Side-chain swaps in a nanobody against a Croceibacter atlanticus protein

The starting design is a 126-residue nanobody set against the secretion system C-terminal sorting domain-containing protein of Croceibacter atlanticus, possibly just one domain of it. Every structure and binding outcome here is computed, with no measurement behind it.

Target: MKTLIILFFLLTTLYYAQAQDSQLLDKEWTLDHITLDNLNYYPPFENGEGSDSQIEFYDSEVSELVVVFCSFISVVYEFSSTSSEFTTIGSWGGSTNQCFNEDNQNYEGMYYNDFWLTHNDTSNNTFSYNIVTGDDGTMMLTITNENGDQAFYNSAALGVEDNAGQQITIFPNPAEDVFHIINEMPSSISSLTIYNIKGKRILQKDNISKNEIIDVSSLPSGLYLVDVNNTEGHREVIKLVKR

Starting nanobody: EVQLQASGGGLVQAGGSLRLSCAASGRTSSIDAMAWFRQAPGKEREFVTAILLFLGKTSYTDSVKGRFTISRDNAKNTVYLEMNSLKPEDTAVYYCATIVSEDEGISPVVPGPIYWGQGTQVTVSS

Computed backbone of the complex, before any changes:
């Protein structure tokens, strides 16, 4: 009886520790602000530009962190097995686009250059993270860089549980060799286009049958965008994680 | 070098609708984002909306939110502005704009130049 109680507590402790890195995954974390040298810097979102700023941790064969403001940067990462840390692997990629509004442009530069890209080489950077769940179920994420500077994020609002903004989805996602379209609209799919993170068209298919399987076995592991149109002009854009 | 061609302007009564198009040509593989700006007579050019082409993220100035919709056709390097419930205050020359991305190696991130298209006139009568 005492041995079973001790084993149960050990199992729950182990589960709780592993659950924290899983809480990061496949969520949109909305930027609240950063601190640099203990000073708070809030995004101005001039004219609404950049107001959908977020980060997302994708978990695939190649785990990829995507950081979005007016543009995006991305990097391969690995979780620590022993601590609430992750390490960036290799060089950052993404768009060098800037904001169209000057105040947002200045903030994006500070957010990318001074918080995320603190090292100007190919050395790996280690970040620590902490997640706190509030009384209302909102999750708050804090990420700390090697300089001790911090970025603060909130989870997406929980009040949109029945917000099926996606009437067309794909399955499985992540995909290994194939996926198919789950179309909850009455109209058939007229076209499907897959883009890489640079916006290059990788694959195009027209007149998709209801049960058609999309072969992606030739695509490298990573993040892709699937642009789907139906015969009545409805369009949806879906994130694909290829393993 | 990138060239932008905006079209679709015209005269419309208040409450009406218009659809603007902006077609990009030249080095279009380097375009990651596109925007619409407008300039009313005697006023400075102001931001209206933008779209990040890869992720489809959109932003809108408050005065047009809910009435205007930006969308993209990546296959044609074209963005559209659907303008509904038009008001006389929307009367302006509308310009499309883009920022051209650099190659890989984004550290440090530095501002790129904004490329402007020719304007298209939108006139909303009361």

Numbering runs sequentially along each chain, without an antibody scheme. The binder's Ala35, Phe37, Phe47, Ala97 and Ile99 surround target Phe100, a loop residue. In CDR2, binder Phe54 and Leu55 meet a largely hydrophobic patch including target Val68, Phe72, Tyr195 and Leu225, while CDR3 reaches target Trp92 and Asn113. Each candidate is built on the incumbent, the best design so far.

Binder Glu102 and Pro108, in CDR3, have no steady partners. What happens to binding with leucine in place of Glu102 and histidine in place of Pro108?

Prediction: binding probably deteriorates. His108 rests against target Asn113 and Leu102 grazes target Thr96. Losing proline's rigidity, or exposing a greasy leucine, may cost more than these contacts return.

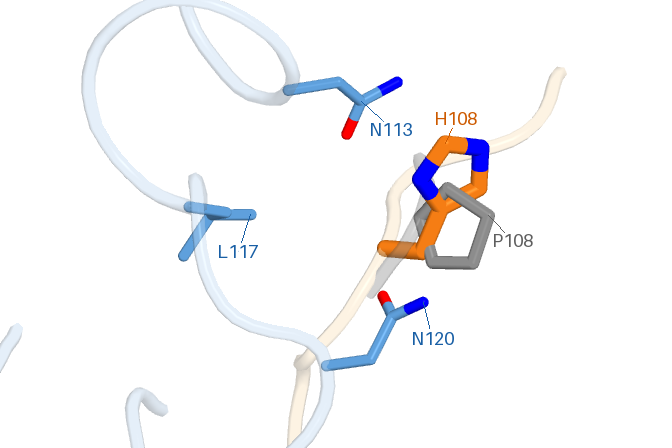
Histidine in place of Pro108 near target Asn113, Leu117 and Asn120, with the old side chain gray, the new orange and the target blue. These views use one predicted model apiece and draw its polar contacts as dashes; the text follows the consensus of the predictions, so the two can differ.

Binder Asp32 and Ser107 hydrogen-bond to target Ser95 and Asn120 respectively, and Ile99 lies against target Gln98 and Phe100. Say we put leucine in place of both Asp32 and Ile99, and threonine in place of Ser107. Gain, loss, or no real change?

Prediction: loss. The pose shifts, with Leu32 meeting target Asn97 and the other two keeping their neighbours. Both hydrogen bonds vanish, and packing is probably a poor substitute on these polar loops.

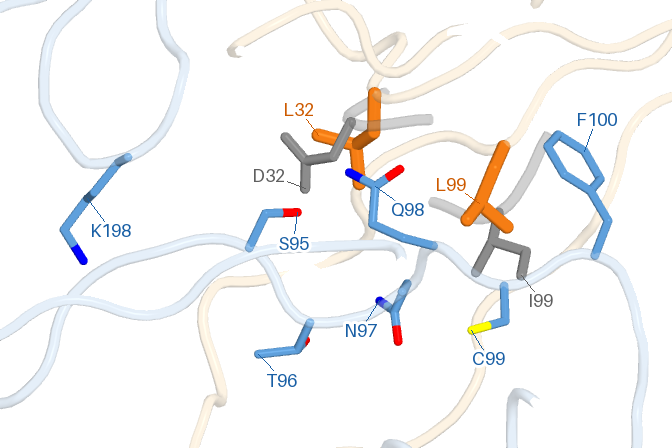
Leucines in place of Asp32 and Ile99, near target Ser95 through Phe100.

Binder Leu55 sits on target Val68 and Phe72, while Ile114 brushes target Phe100. Is binding enhanced by valine in place of each?

Prediction: no, diminished. Val114 still brushes target Phe100, but Val55 leaves its partners and only skims target Leu225. Valine is probably too short to cover that patch.

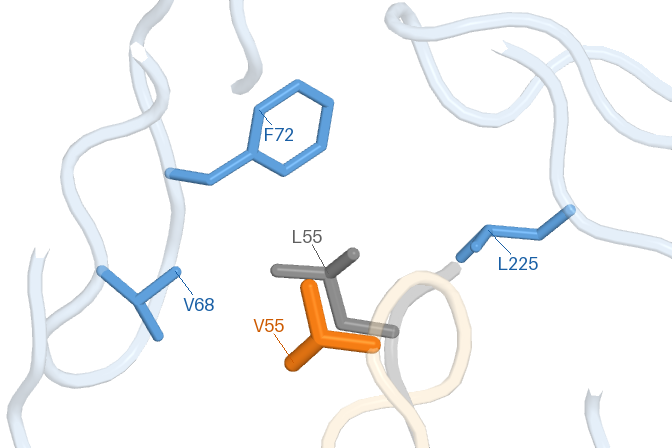
Valine in place of Leu55, near target Val68, Phe72 and Leu225.

Binder Ala35 and, faintly, Thr98 touch target Phe100, and Val109 meets target Asn113. What happens with glycine in place of Ala35, isoleucine in place of Thr98 and leucine in place of Val109?

Prediction: binding probably deteriorates sharply. No reliable pose emerges, so contacts cannot explain why. Glycine might loosen the pocket around target Phe100, but any of the swaps could be responsible.

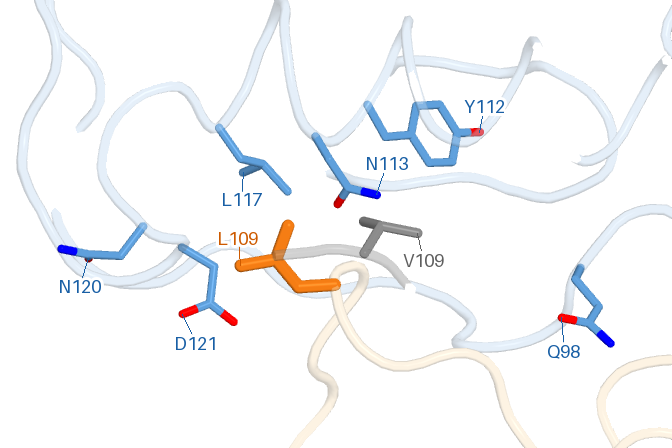
Leucine in place of Val109, near target Tyr112, Asn113 and Leu117.

In CDR3, Ser101 grazes target Ser95, and Ile106 covers target Ile73, Trp92 and Thr96. Say we put histidine in place of Ser101 and valine in place of Ile106. Gain, loss, or no real change?

Prediction: no real change, so the incumbent stays. In a shifted pose, Val106 meets target Ile73, Gly93 and Gly94, and His101 skims target Thr96 and Gln98. The new packing may roughly repay the old.

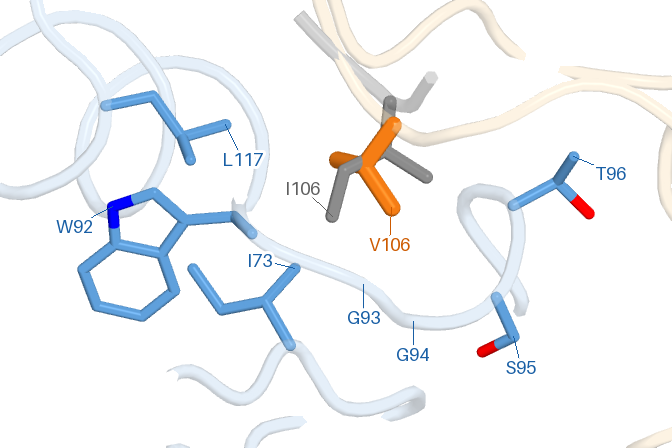
Valine in place of Ile106, near target Ile73 and Trp92 through Thr96.

Binder Thr98 only just reaches target Phe100, and Gly112, also in CDR3, has no lasting contact. Is binding enhanced by tryptophan in place of Thr98 and tyrosine in place of Gly112?

Prediction: no, greatly diminished. The complex is too uncertain to read contacts from. Large rings at these small positions may distort CDR3.

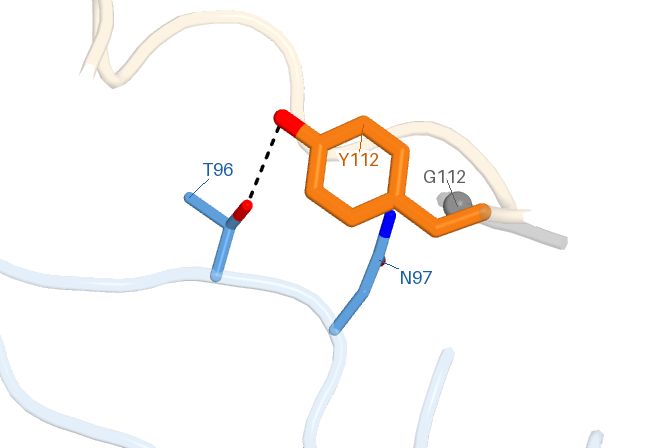
Tyrosine in place of Gly112, near target Thr96 and Asn97.

In CDR2, Lys57 lightly touches target Glu28, Asp52 and Gln54; CDR3's Val100 has no steady partner. What happens with arginine in place of Lys57 and isoleucine in place of Val100?

Prediction: binding probably stays level, and neither swap is kept. Arg57 lies against target Asp52 and hydrogen-bonds to its backbone, while Ile100 stays unengaged. The new bond may merely replace one to water.

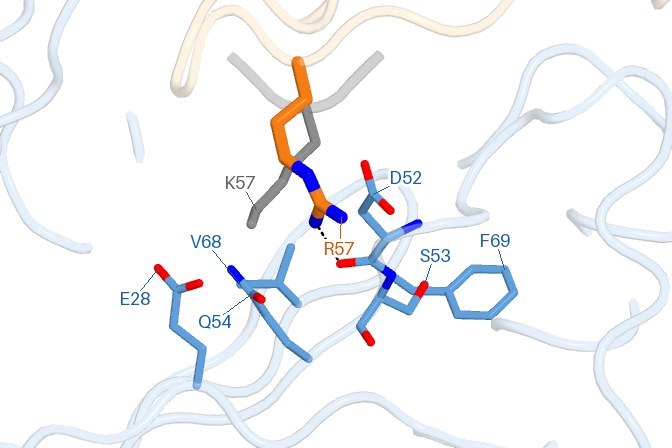
Arginine in place of Lys57, near target Glu28, Asp52 and Gln54.

CDR2's Leu52 rests on target Ser71, and binder Ile106 on target Ile73, Trp92 and Thr96. Say we put asparagine in place of Leu52 and leucine in place of Ile106. Gain, loss, or no real change?

Prediction: gain, and this candidate becomes the incumbent. Asn52 hydrogen-bonds to the backbone of target Cys70, and Leu106 spreads over target Ile73, Trp92, Gly93 and Gly94. An amide plausibly suits that polar backbone better than a hydrocarbon does, though neither swap is tested alone.

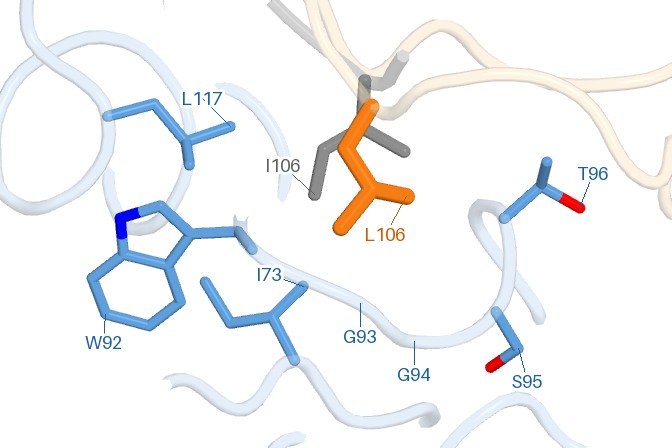
Leucine in place of Ile106, near target Ile73, Trp92, Gly93 and Gly94.

The backbone of binder Leu53 hydrogen-bonds to target Arg235, and Ile99 still leans on target Gln98 and Phe100. Is binding enhanced by isoleucine in place of Leu53 and lysine in place of Ile99?

Prediction: yes, enhanced, and both swaps carry forward. Ile53 has no stable contact. Lys99 keeps the old packing and hydrogen-bonds to target Asn97, Gln105 and the Cys99 backbone. Its hydrocarbon stem and charged tip seem suited to a site mixing a ring with polar groups, although the gain belongs to the pair.

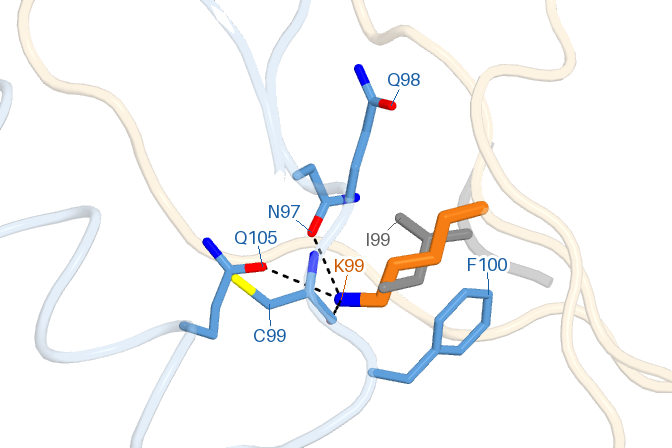
Lysine in place of Ile99, near target Asn97 through Phe100 and Gln105.

Beside that lysine network, binder Asp32 now touches target Gln98. Binder Val109 meets target Thr96 and Tyr112, its backbone bonded to target Asn113. What happens with asparagine in place of Asp32, histidine in place of Lys99 and lysine in place of Val109?

Prediction: binding probably deteriorates badly. The pose moves, and Asn32 stays on target Gln98, but His99 lacks the bonds to target Asn97 and Gln105, and Lys109 disengages. Histidine's shorter reach and a charge at valine's packing site may both hurt.

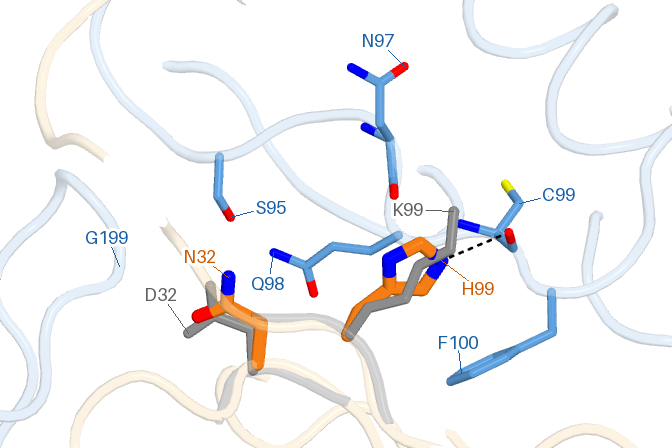
Histidine in place of Lys99 and asparagine in place of Asp32, near target Asn97 through Phe100, with the old binder overlaid on the new pose.

Binder Leu55 and Lys57 both touch target Val68, and Lys57 holds target Asp52 by a salt bridge and a bond to its backbone. Say we put isoleucine in place of Leu55 and histidine in place of Lys57. Gain, loss, or no real change?

Prediction: loss. Ile55 reaches target Val68 and Phe72, while His57, mostly uncharged, keeps the hydrogen bond without the salt bridge. The pose shifts and binder Phe47 leaves target Phe100 and Asn101. Either lost interaction could matter.

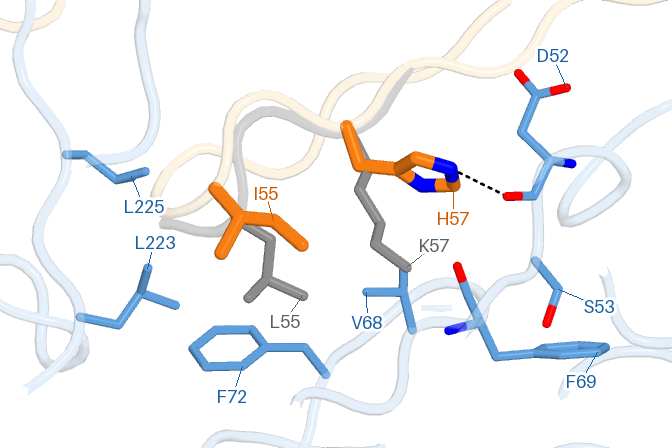
Histidine in place of Lys57 and isoleucine in place of Leu55, near target Asp52, Val68 and Phe72, with the old binder overlaid on the new pose.

CDR1's Ile31 has no steady partner, binder Leu106 contacts target Ile73, Trp92, Gly93 and Asp121, and binder Pro108 grazes target Asn113. Is binding enhanced by phenylalanine in place of Ile31, isoleucine in place of Leu106 and arginine in place of Pro108?

Prediction: yes, enhanced, giving a new incumbent. Phe31 nestles among target Phe72, Ser95, Tyr195, Lys198 and Gly199. Ile106 bonds backbone to backbone with target Trp92, and Arg108 skims target Asn113 and Leu117. Aromatic packing and backbone pairing may both help.

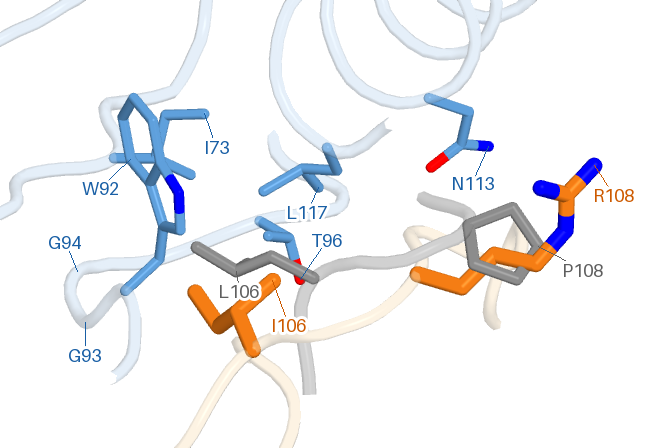
Isoleucine in place of Leu106 and arginine in place of Pro108, near target Trp92, Asn113 and Leu117, with the old binder overlaid on the new pose.

Binder Ile53 now lies against target Arg235, bonding through its own backbone. Leu55 covers target Val68, Ser71 and Phe72, and binder Pro111 meets target Gln105. What happens with methionine in place of Ile53, tyrosine in place of Leu55 and serine in place of Pro111?

Prediction: binding probably deteriorates. Ser111 keeps its partner, but Met53 lets go, Tyr55 retains only target Phe72, and binder Phe54 loses that ring. Tyrosine may fit this patch less snugly than leucine.

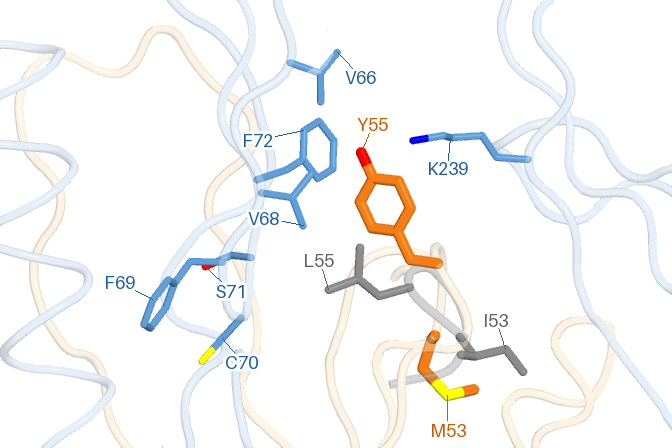
Tyrosine in place of Leu55 and methionine in place of Ile53, near target Val68, Ser71 and Phe72.

Binder Phe31 sits by target Phe72 and Tyr195, and Ile53 by target Arg235. Say we put isoleucine in place of Phe31 and leucine in place of Ile53. Gain, loss, or no real change?

Prediction: no real change, so the incumbent stays. Neither restored residue holds a contact, but binder Asp32 regains its bond to target Ser95, perhaps compensating. Phe31 and Ile53 seem less important than their contacts suggest.

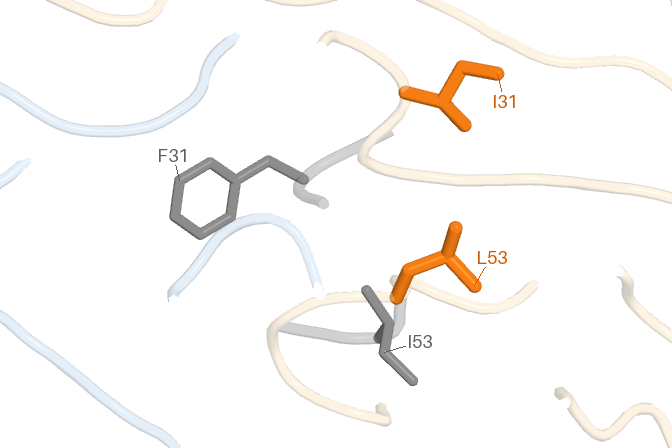
Isoleucine in place of Phe31 and leucine in place of Ile53, with the old binder overlaid on the new pose.

The best design overall differs from the start by Phe31, Asn52, Ile53, Lys99 and Arg108. It is predicted to bind far better, with a confidently modelled interface.

Final nanobody: EVQLQASGGGLVQAGGSLRLSCAASGRTSSFDAMAWFRQAPGKEREFVTAINIFLGKTSYTDSVKGRFTISRDNAKNTVYLEMNSLKPEDTAVYYCATKVSEDEGISRVVPGPIYWGQGTQVTVSS

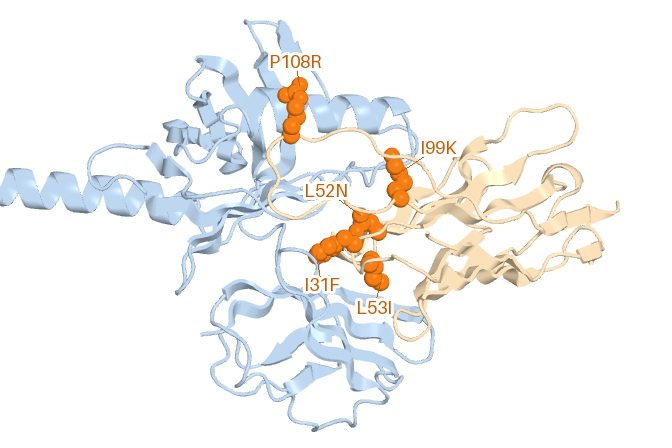
The final complex, target pale blue and binder pale orange, with side chains that differ from the start as orange spheres.

The predictions favor a binder that cups target Phe100 with small Ala35 and aromatic Phe37 and Phe47, and covers the patch around target Phe72 with Phe54 and Leu55. They favor polar groups that reach the target's loops: asparagine at binder position 52, lysine at 99 and a long positive side chain at 57. Isoleucine or leucine suits 106 and valine suits 109, while the ring at 31 appears optional.

Since every swap has company, the cautions are inferences. Predicted binding falls in candidates that replace binder Leu55, trade loop hydrogen bonds for packing, or put histidine at 57. It falls furthest in those that add bulk at 98 and 112 or replace Val109.